Side-chain replacements in a minibinder against a bacterial HTH hxlR-type domain-containing protein

Target sequence: MPKKSNRGVEVNPYHYILQCLGGKWKMTLLHEIHTFGKIRFNQTLKVLPISEKVLSQQLKELIDDGLIRSTSYDVIPPKVEYRLTEAGNELIPALDIFYIWAIRQMTDKGIPIDADNFVVHLSEKYVDSLREYIKEENLFQAAQRKRNAKNE

Starting minibinder: MTLLEKIIAAAADEDSEDDKQLVIGRAASPTLNKYNVKFLNKGGKVAEFLEMDEVKEVLEYLKNSDSEALQRAYKSFMLSAEVLRRIMN

Folding the sequences together gives this model.
């Protein structure tokens, strides 16, 4: 039998993040599933500008990474639904912070948002905490001015 | 076609009311976000976008629905709009 590593291979956590989230549509799919509780393959092709091949590949990768699961129902026609795992649900607030940060940076640099690929879904569970994070940019700037005044 | 009619048309071939509502909700939020972002990229303001008659028609349809999917679509878009307003306007 081929020899596998019998010790865990060390992985840099940022490389692991890139492995899990690498893909044009993965973060959008995670947010869509979070927002609606579930998605279905053919309905997703109707509502997102994603090819069938890419959707299939990225859903498979999300399943392989343990972020979503599929459920097949015995109905006519057959239905396959995709839902977040616990790990997938835990990731959502972090994705929201990344998107808010990116929008702030793009806005500051005059980079327009690509409307066809933009989706931001925020977790209702953490809305108040996220609002404080948005306000924190202003508080940080105020604190920096305060420190500068003290040094005068 | 109005913006609402376009969104509902995405569900035209769904057999059950629950499936229609899910597709309508899943089309509504990205569609509203798409047009809001296009408007913002040209210097528009979120407050102005929200006052457009076709936008209000869609939002009222979503907000007044008993469908969980449409309620989720409403909440998702409004949260996205608030984030865009604070950052871009």
């Amino acid at each position: 039998m081929p020899k596998k590593s019998n010790r865990g291979v060390e992985v840099n956590p940022y490389h692991y993040i890139l492995q899990c989230l690498g893909g044009k549509w993965k973060m959008t799919l995670l947010h869509e599933i979070h927002t609606f509780g579930k998605i279905r393959f053919n309905q997703t092709l109707k509502v997102l500008p994603i090819s069938e091949k890419v959707l299939s590949q990225q859903l498979k990768e999300l399943i392989d990474d343990g972020l979503i699961r599929s459920t097949s129902y015995d109905v006519i026609p057959p239905k396959v639904e995709y839902r977040l795992t616990e790990a997938g649900n835990e990731l959502i607030p972090a994705l929201d912070i990344f998107y808010i940060w990116a929008i702030r940076q793009m806005t500051d640099k005059g980079i327009p948002i690509d409307a066809d690929n933009f989706v931001v879904h925020l977790s209702e569970k953490y809305v108040d905490s996220l609002r404080e994070y948005i306000k924190e940019e202003n508080l940080f700037q105020a604190a920096q001015r305060k420190r500068n005044a003290k040094n005068e | 076609m109005t913006l609402l009619e376009k969104i509902i048309a995405a569900a035209a071939d769904e057999d059950s009311e629950d499936d229609k509502q899910l597709v309508i909700g899943r089309a509504a939020s990205p569609t509203l976000n798409k047009y809001n972002v296009k408007f913002l990229n040209k210097g528009g303001k979120v407050a102005e976008f929200l006052e457009m008659d076709e936008v209000k028609e869609v939002l009222e349809y979503l907000k007044n629905s008993d469908s969980e999917a449409l309620q989720r679509a409403y909440k998702s878009f409004m949260l996205s709009a608030e984030v865009l307003r604070r950052i871009m306007n």

All structures and binding effects described here come from computation rather than measurement.

The first trial replaces the binder's Val37 with Leu, and predicted binding is essentially unchanged. In the second helix, Val37 lies against target Ile113, Ala115 and Phe118. Leucine keeps the two large hydrophobic partners but loses Ala115. The starting design remains the baseline.

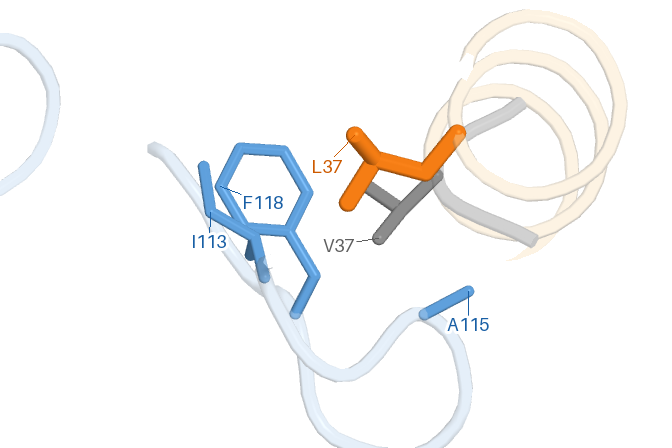
Val37→Leu beside target Ile113, Ala115 and Phe118, with the old side chain gray, the new one orange and target residues blue. Each close-up shows one of several predicted models, with close polar atoms joined by dashes; a bond that most other predictions lack is treated as absent in the text.

Arg26→Met with Asn41→Tyr, both in the second helix, ranks far worse. Baseline Arg26 forms a salt bridge with target Glu32 and a hydrogen bond with Thr44, while Asn41 bonds to the target backbone at Ile113. The variant has no reliable pose, so its contacts cannot explain the loss.

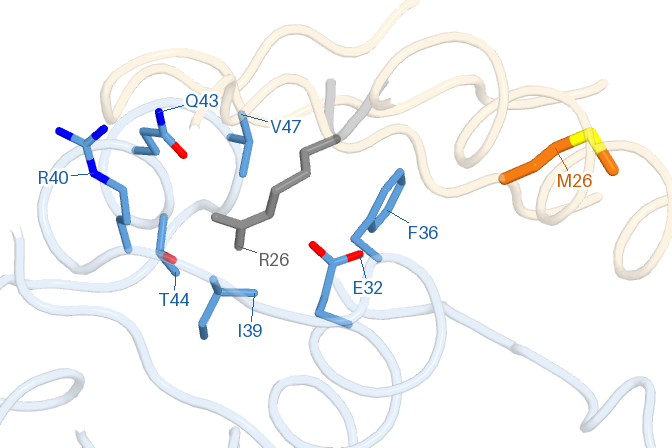
Arg26→Met, overlaid on the baseline pose, near target Glu32, Phe36, Thr44 and Val47.

Val23→Gln with Leu79→Arg leaves computed binding about level. Gln23 touches target Gln43 as valine does. In the fifth helix, Arg79 keeps target Leu122 and extends to Ser123 and Glu124, while binder Lys75 loses its salt bridge to Glu124. Gains and losses may cancel, and neither replacement is kept.

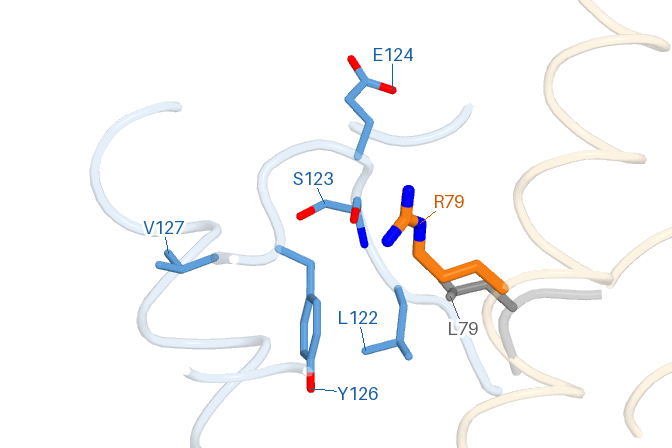
Leu79→Arg beside target Leu122, Ser123 and Glu124.

Asp13→Trp with Ser76→Trp gives a poorer predicted binder. In the baseline, loop residue Asp13 pairs with target Lys46, and Ser76 of the fifth helix hydrogen-bonds to target His121. Bulky rings may fit these small polar sites badly, but the variant's placement is too uncertain to tell.

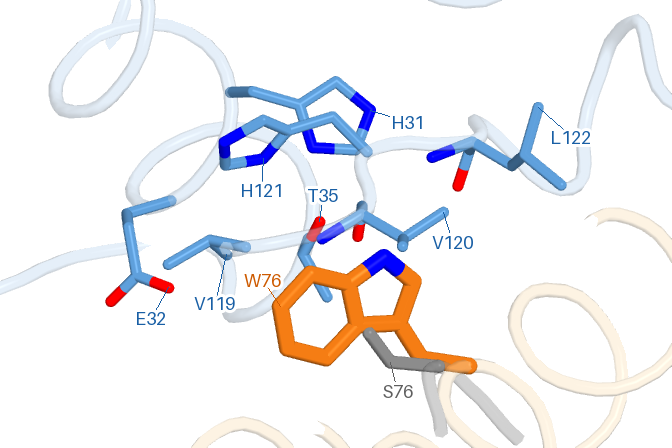
Ser76→Trp near target Val120, His121 and Leu122.

With Val37→Met, Ala73→Gly and Ser80→Asn, computed binding goes up, and this design becomes the baseline. Flexible, hydrophobic Met37 retains target Ile113, Ala115 and Phe118. In the fifth helix, Gly73 gives up most of alanine's contact with Phe36, while Asn80 reaches further than serine, meeting Val120 and hydrogen-bonding to Tyr99. No single replacement can be credited.

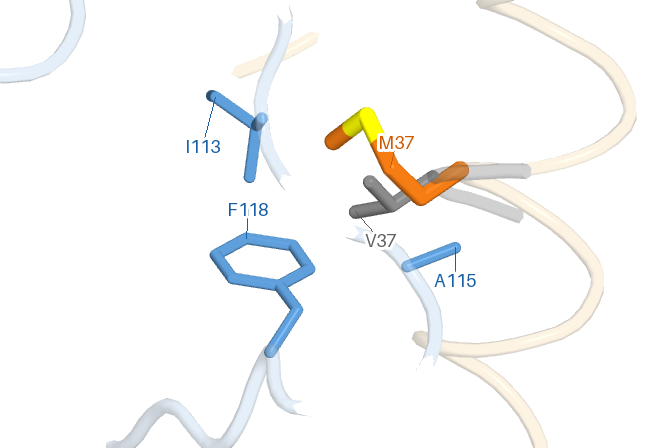
Val37→Met beside target Ile113, Ala115 and Phe118.

Ala10→Val, in the first helix, is predicted to be helpful and is carried forward. Alanine only grazes target Lys46, whereas valine rests against it. The larger nonpolar group probably covers the hydrocarbon stem of the lysine, whose charged tip is served by the binder's acidic loop.

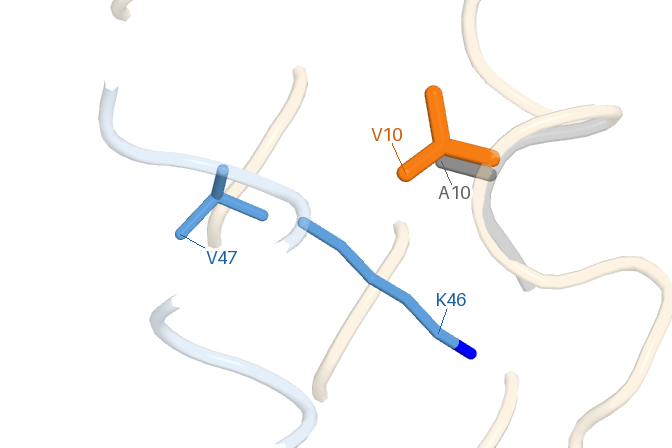
Ala10→Val beside target Lys46 and Val47.

Arg26→Met with Arg72→Lys ranks better, and both enter the baseline. Met26 gives up the bonds to target Glu32 and Thr44 but keeps Phe36 and Val47, which suit a nonpolar chain. Lys72, in the fifth helix, loses arginine's bond to the Thr35 backbone and lies against Thr35 and Phe36. Met26 is evidently tolerated, which casts suspicion on Tyr41 in the second trial, although the backgrounds differ.

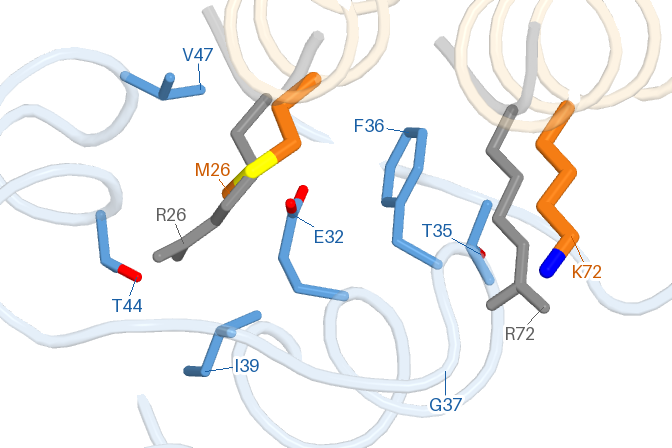
Arg26→Met and Arg72→Lys near target Glu32, Thr35, Phe36 and Val47.

Asn80→Asp makes little difference to predicted binding and is not adopted. Aspartate loses the hydrogen bond to target Tyr99 and touches Val120 instead, while binder Leu84 and Arg86 pick up target Ile103 and Ile134, respectively. The Tyr99 bond therefore seems dispensable.

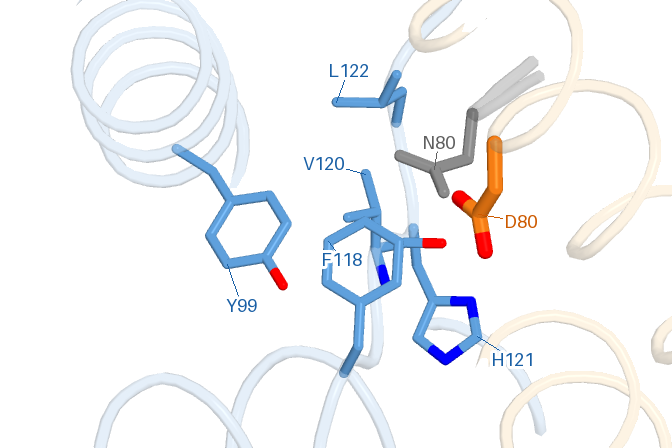
Asn80→Asp near target Tyr99 and Val120.

Glu14→Lys with Met26→Arg lowers computed binding. Arg26 recovers its bonds to target Glu32 and Thr44, but Lys14 loses glutamate's hold on Gln43 and Lys46, and neighboring binder Asp13 also releases Lys46. Charge repulsion in the loop is a plausible cause, though the return to arginine may contribute.

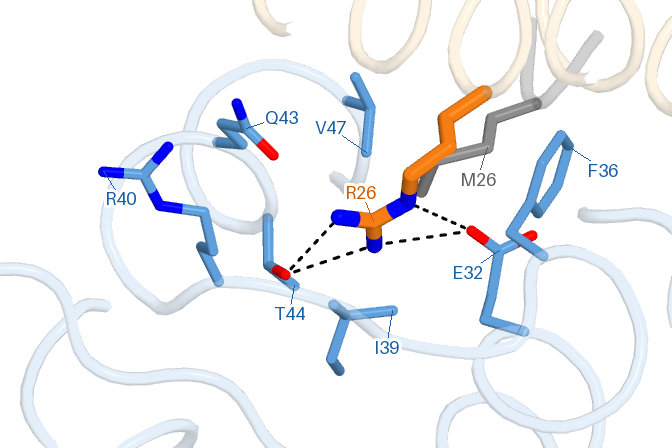
Met26→Arg near target Glu32, Phe36, Thr44 and Val47.

Met26→Gln, Ser29→His and Met37→Val, all in the second helix, together make a much poorer predicted binder. They put an amide where methionine meets target Phe36 and Val47, add a ring where serine skims Val120 and His121, and shorten the side chain facing Ile113 and Phe118. Without a dependable pose, the cause stays unresolved.

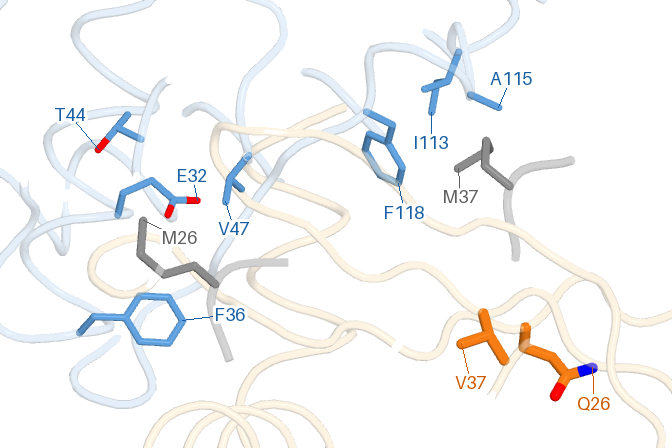
Met26→Gln and Met37→Val, overlaid on the baseline pose, near target Phe36, Val47, Ile113 and Phe118.

Pro30→Ala with Lys38→Gly is predicted to be harmless, but brings no gain and is not kept. In the second helix, Ala30 touches target Val119 as proline does. Gly38 loses the salt bridge to Asp116 and most contact with Ala115, while binder Lys34 settles against Asp116. That bridge appears to be optional.

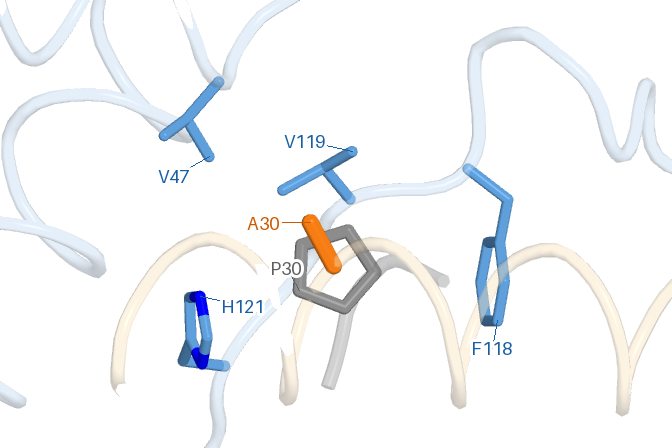
Pro30→Ala near target Val47 and Val119.

Lys38→Ile, Leu79→Ala and Glu82→Met together rank far worse. Baseline Lys38 pairs with target Asp116, Leu79 only brushes Leu122, Ser123 and Glu124, and Glu82, also in the fifth helix, has no lasting partner. The variant cannot be placed reliably, and these contacts do not explain the drop, since the previous trial tolerates losing Lys38.

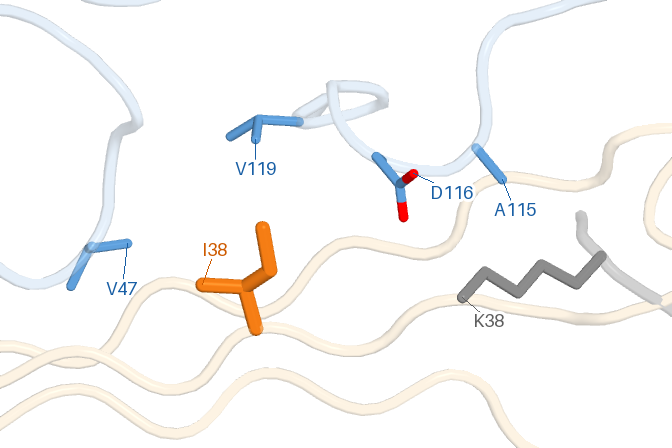
Lys38→Ile, overlaid on the baseline pose, near target Ala115 and Asp116.

With Asp19→Ser, Met26→Gln and Asn80→Ser, computed binding falls sharply. In the second helix, Ser19 trades salt bridges with target Arg40 and Lys79 for a hydrogen bond to Arg40. Gln26 keeps Phe36 and Val47 and bonds to Glu32, while Ser80 exchanges Tyr99 for Val120. The lost charge is a likely factor, but Gln26 is also suspect, as both variants carrying it rank far worse.

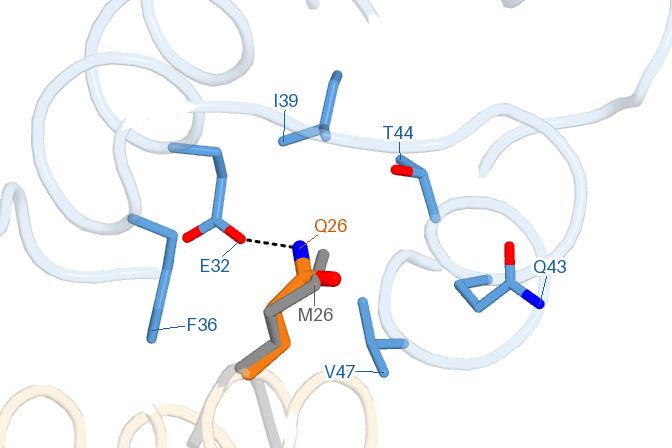
Met26→Gln near target Glu32, Phe36 and Val47.

Leu22→His with Pro30→Phe yields a better predicted binder and a new baseline. In the second helix, His22 keeps target Phe36 and adds contact with target Lys38, including a hydrogen bond to its backbone. Phe30 spreads beyond Val119 to Val47, Leu48 and Pro49, a nonpolar patch well suited to an aromatic ring. Either replacement, or both, may supply the gain.

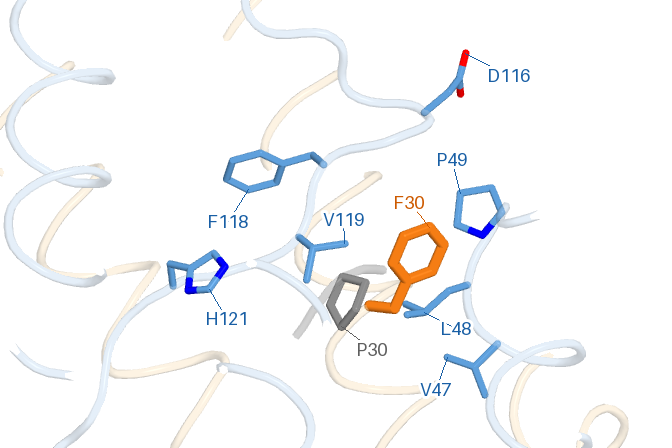
Pro30→Phe beside target Val47, Leu48, Pro49 and Val119.

Val23→Ser with Lys72→Leu is predicted to be harmful. Leu72 touches target Phe36 as lysine does, and Ser23 swaps valine's packing against Gln43 for hydrogen bonds to Arg40 and Gln43. Binder Glu14 meanwhile leaves Gln43 and Lys46 for Arg40, a rearrangement that may cost more than the new bonds return.

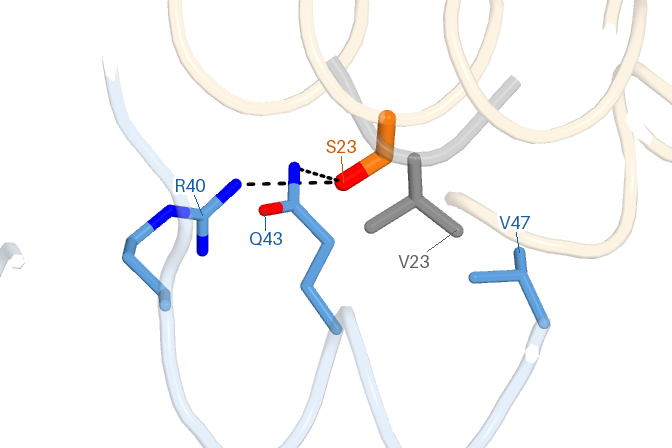
Val23→Ser near target Arg40 and Gln43.

The best design is therefore the baseline from the fourteenth trial, carrying Ala10→Val, Leu22→His, Arg26→Met, Pro30→Phe, Val37→Met, Arg72→Lys, Ala73→Gly and Ser80→Asn. It ranks far better than the start, and its interface is predicted with confidence.

Final minibinder: MTLLEKIIAVAADEDSEDDKQHVIGMAASFTLNKYNMKFLNKGGKVAEFLEMDEVKEVLEYLKNSDSEALQKGYKSFMLNAEVLRRIMN

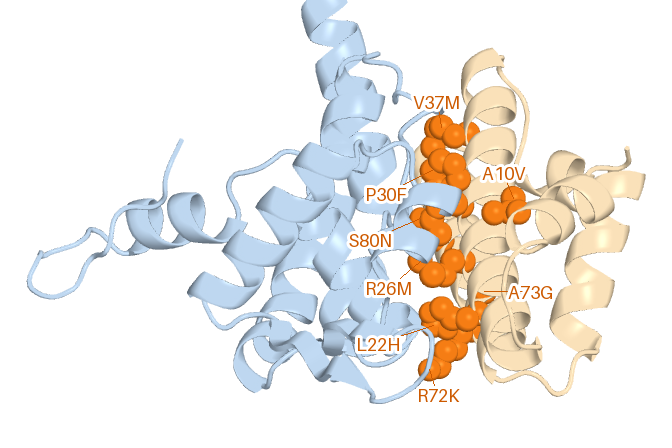
The final complex, with the target pale blue, the binder pale orange and side chains that differ from the start as orange spheres.

For this target, the predictions favor nonpolar coverage supported by acidic side chains. Binder Met26, Phe30 and Met37 cover the target's hydrophobic patches at Phe36, Val47 to Pro49, and Ile113 with Phe118. Nonpolar residues at binder positions 79, 83, 84, 87 and 88 extend that coverage around target Leu122 and Ile103. Binder Asp13 and Glu14 pair with target Lys46, and Asp19 with target Arg40 and Lys79, while His22 and Asn41 bond to the target backbone. Valine at binder position 10, against Lys46, is the only improvement isolated on its own.

The predictions argue against removing the acids at binder positions 13, 14 and 19, against bulky residues at 29, 41 and 76, and against Gln26 or Ser23, although each of these is tested only in combination. Extra polar bonds are no guarantee of better computed binding, and those to target Glu32, Tyr99 and Asp116 appear expendable.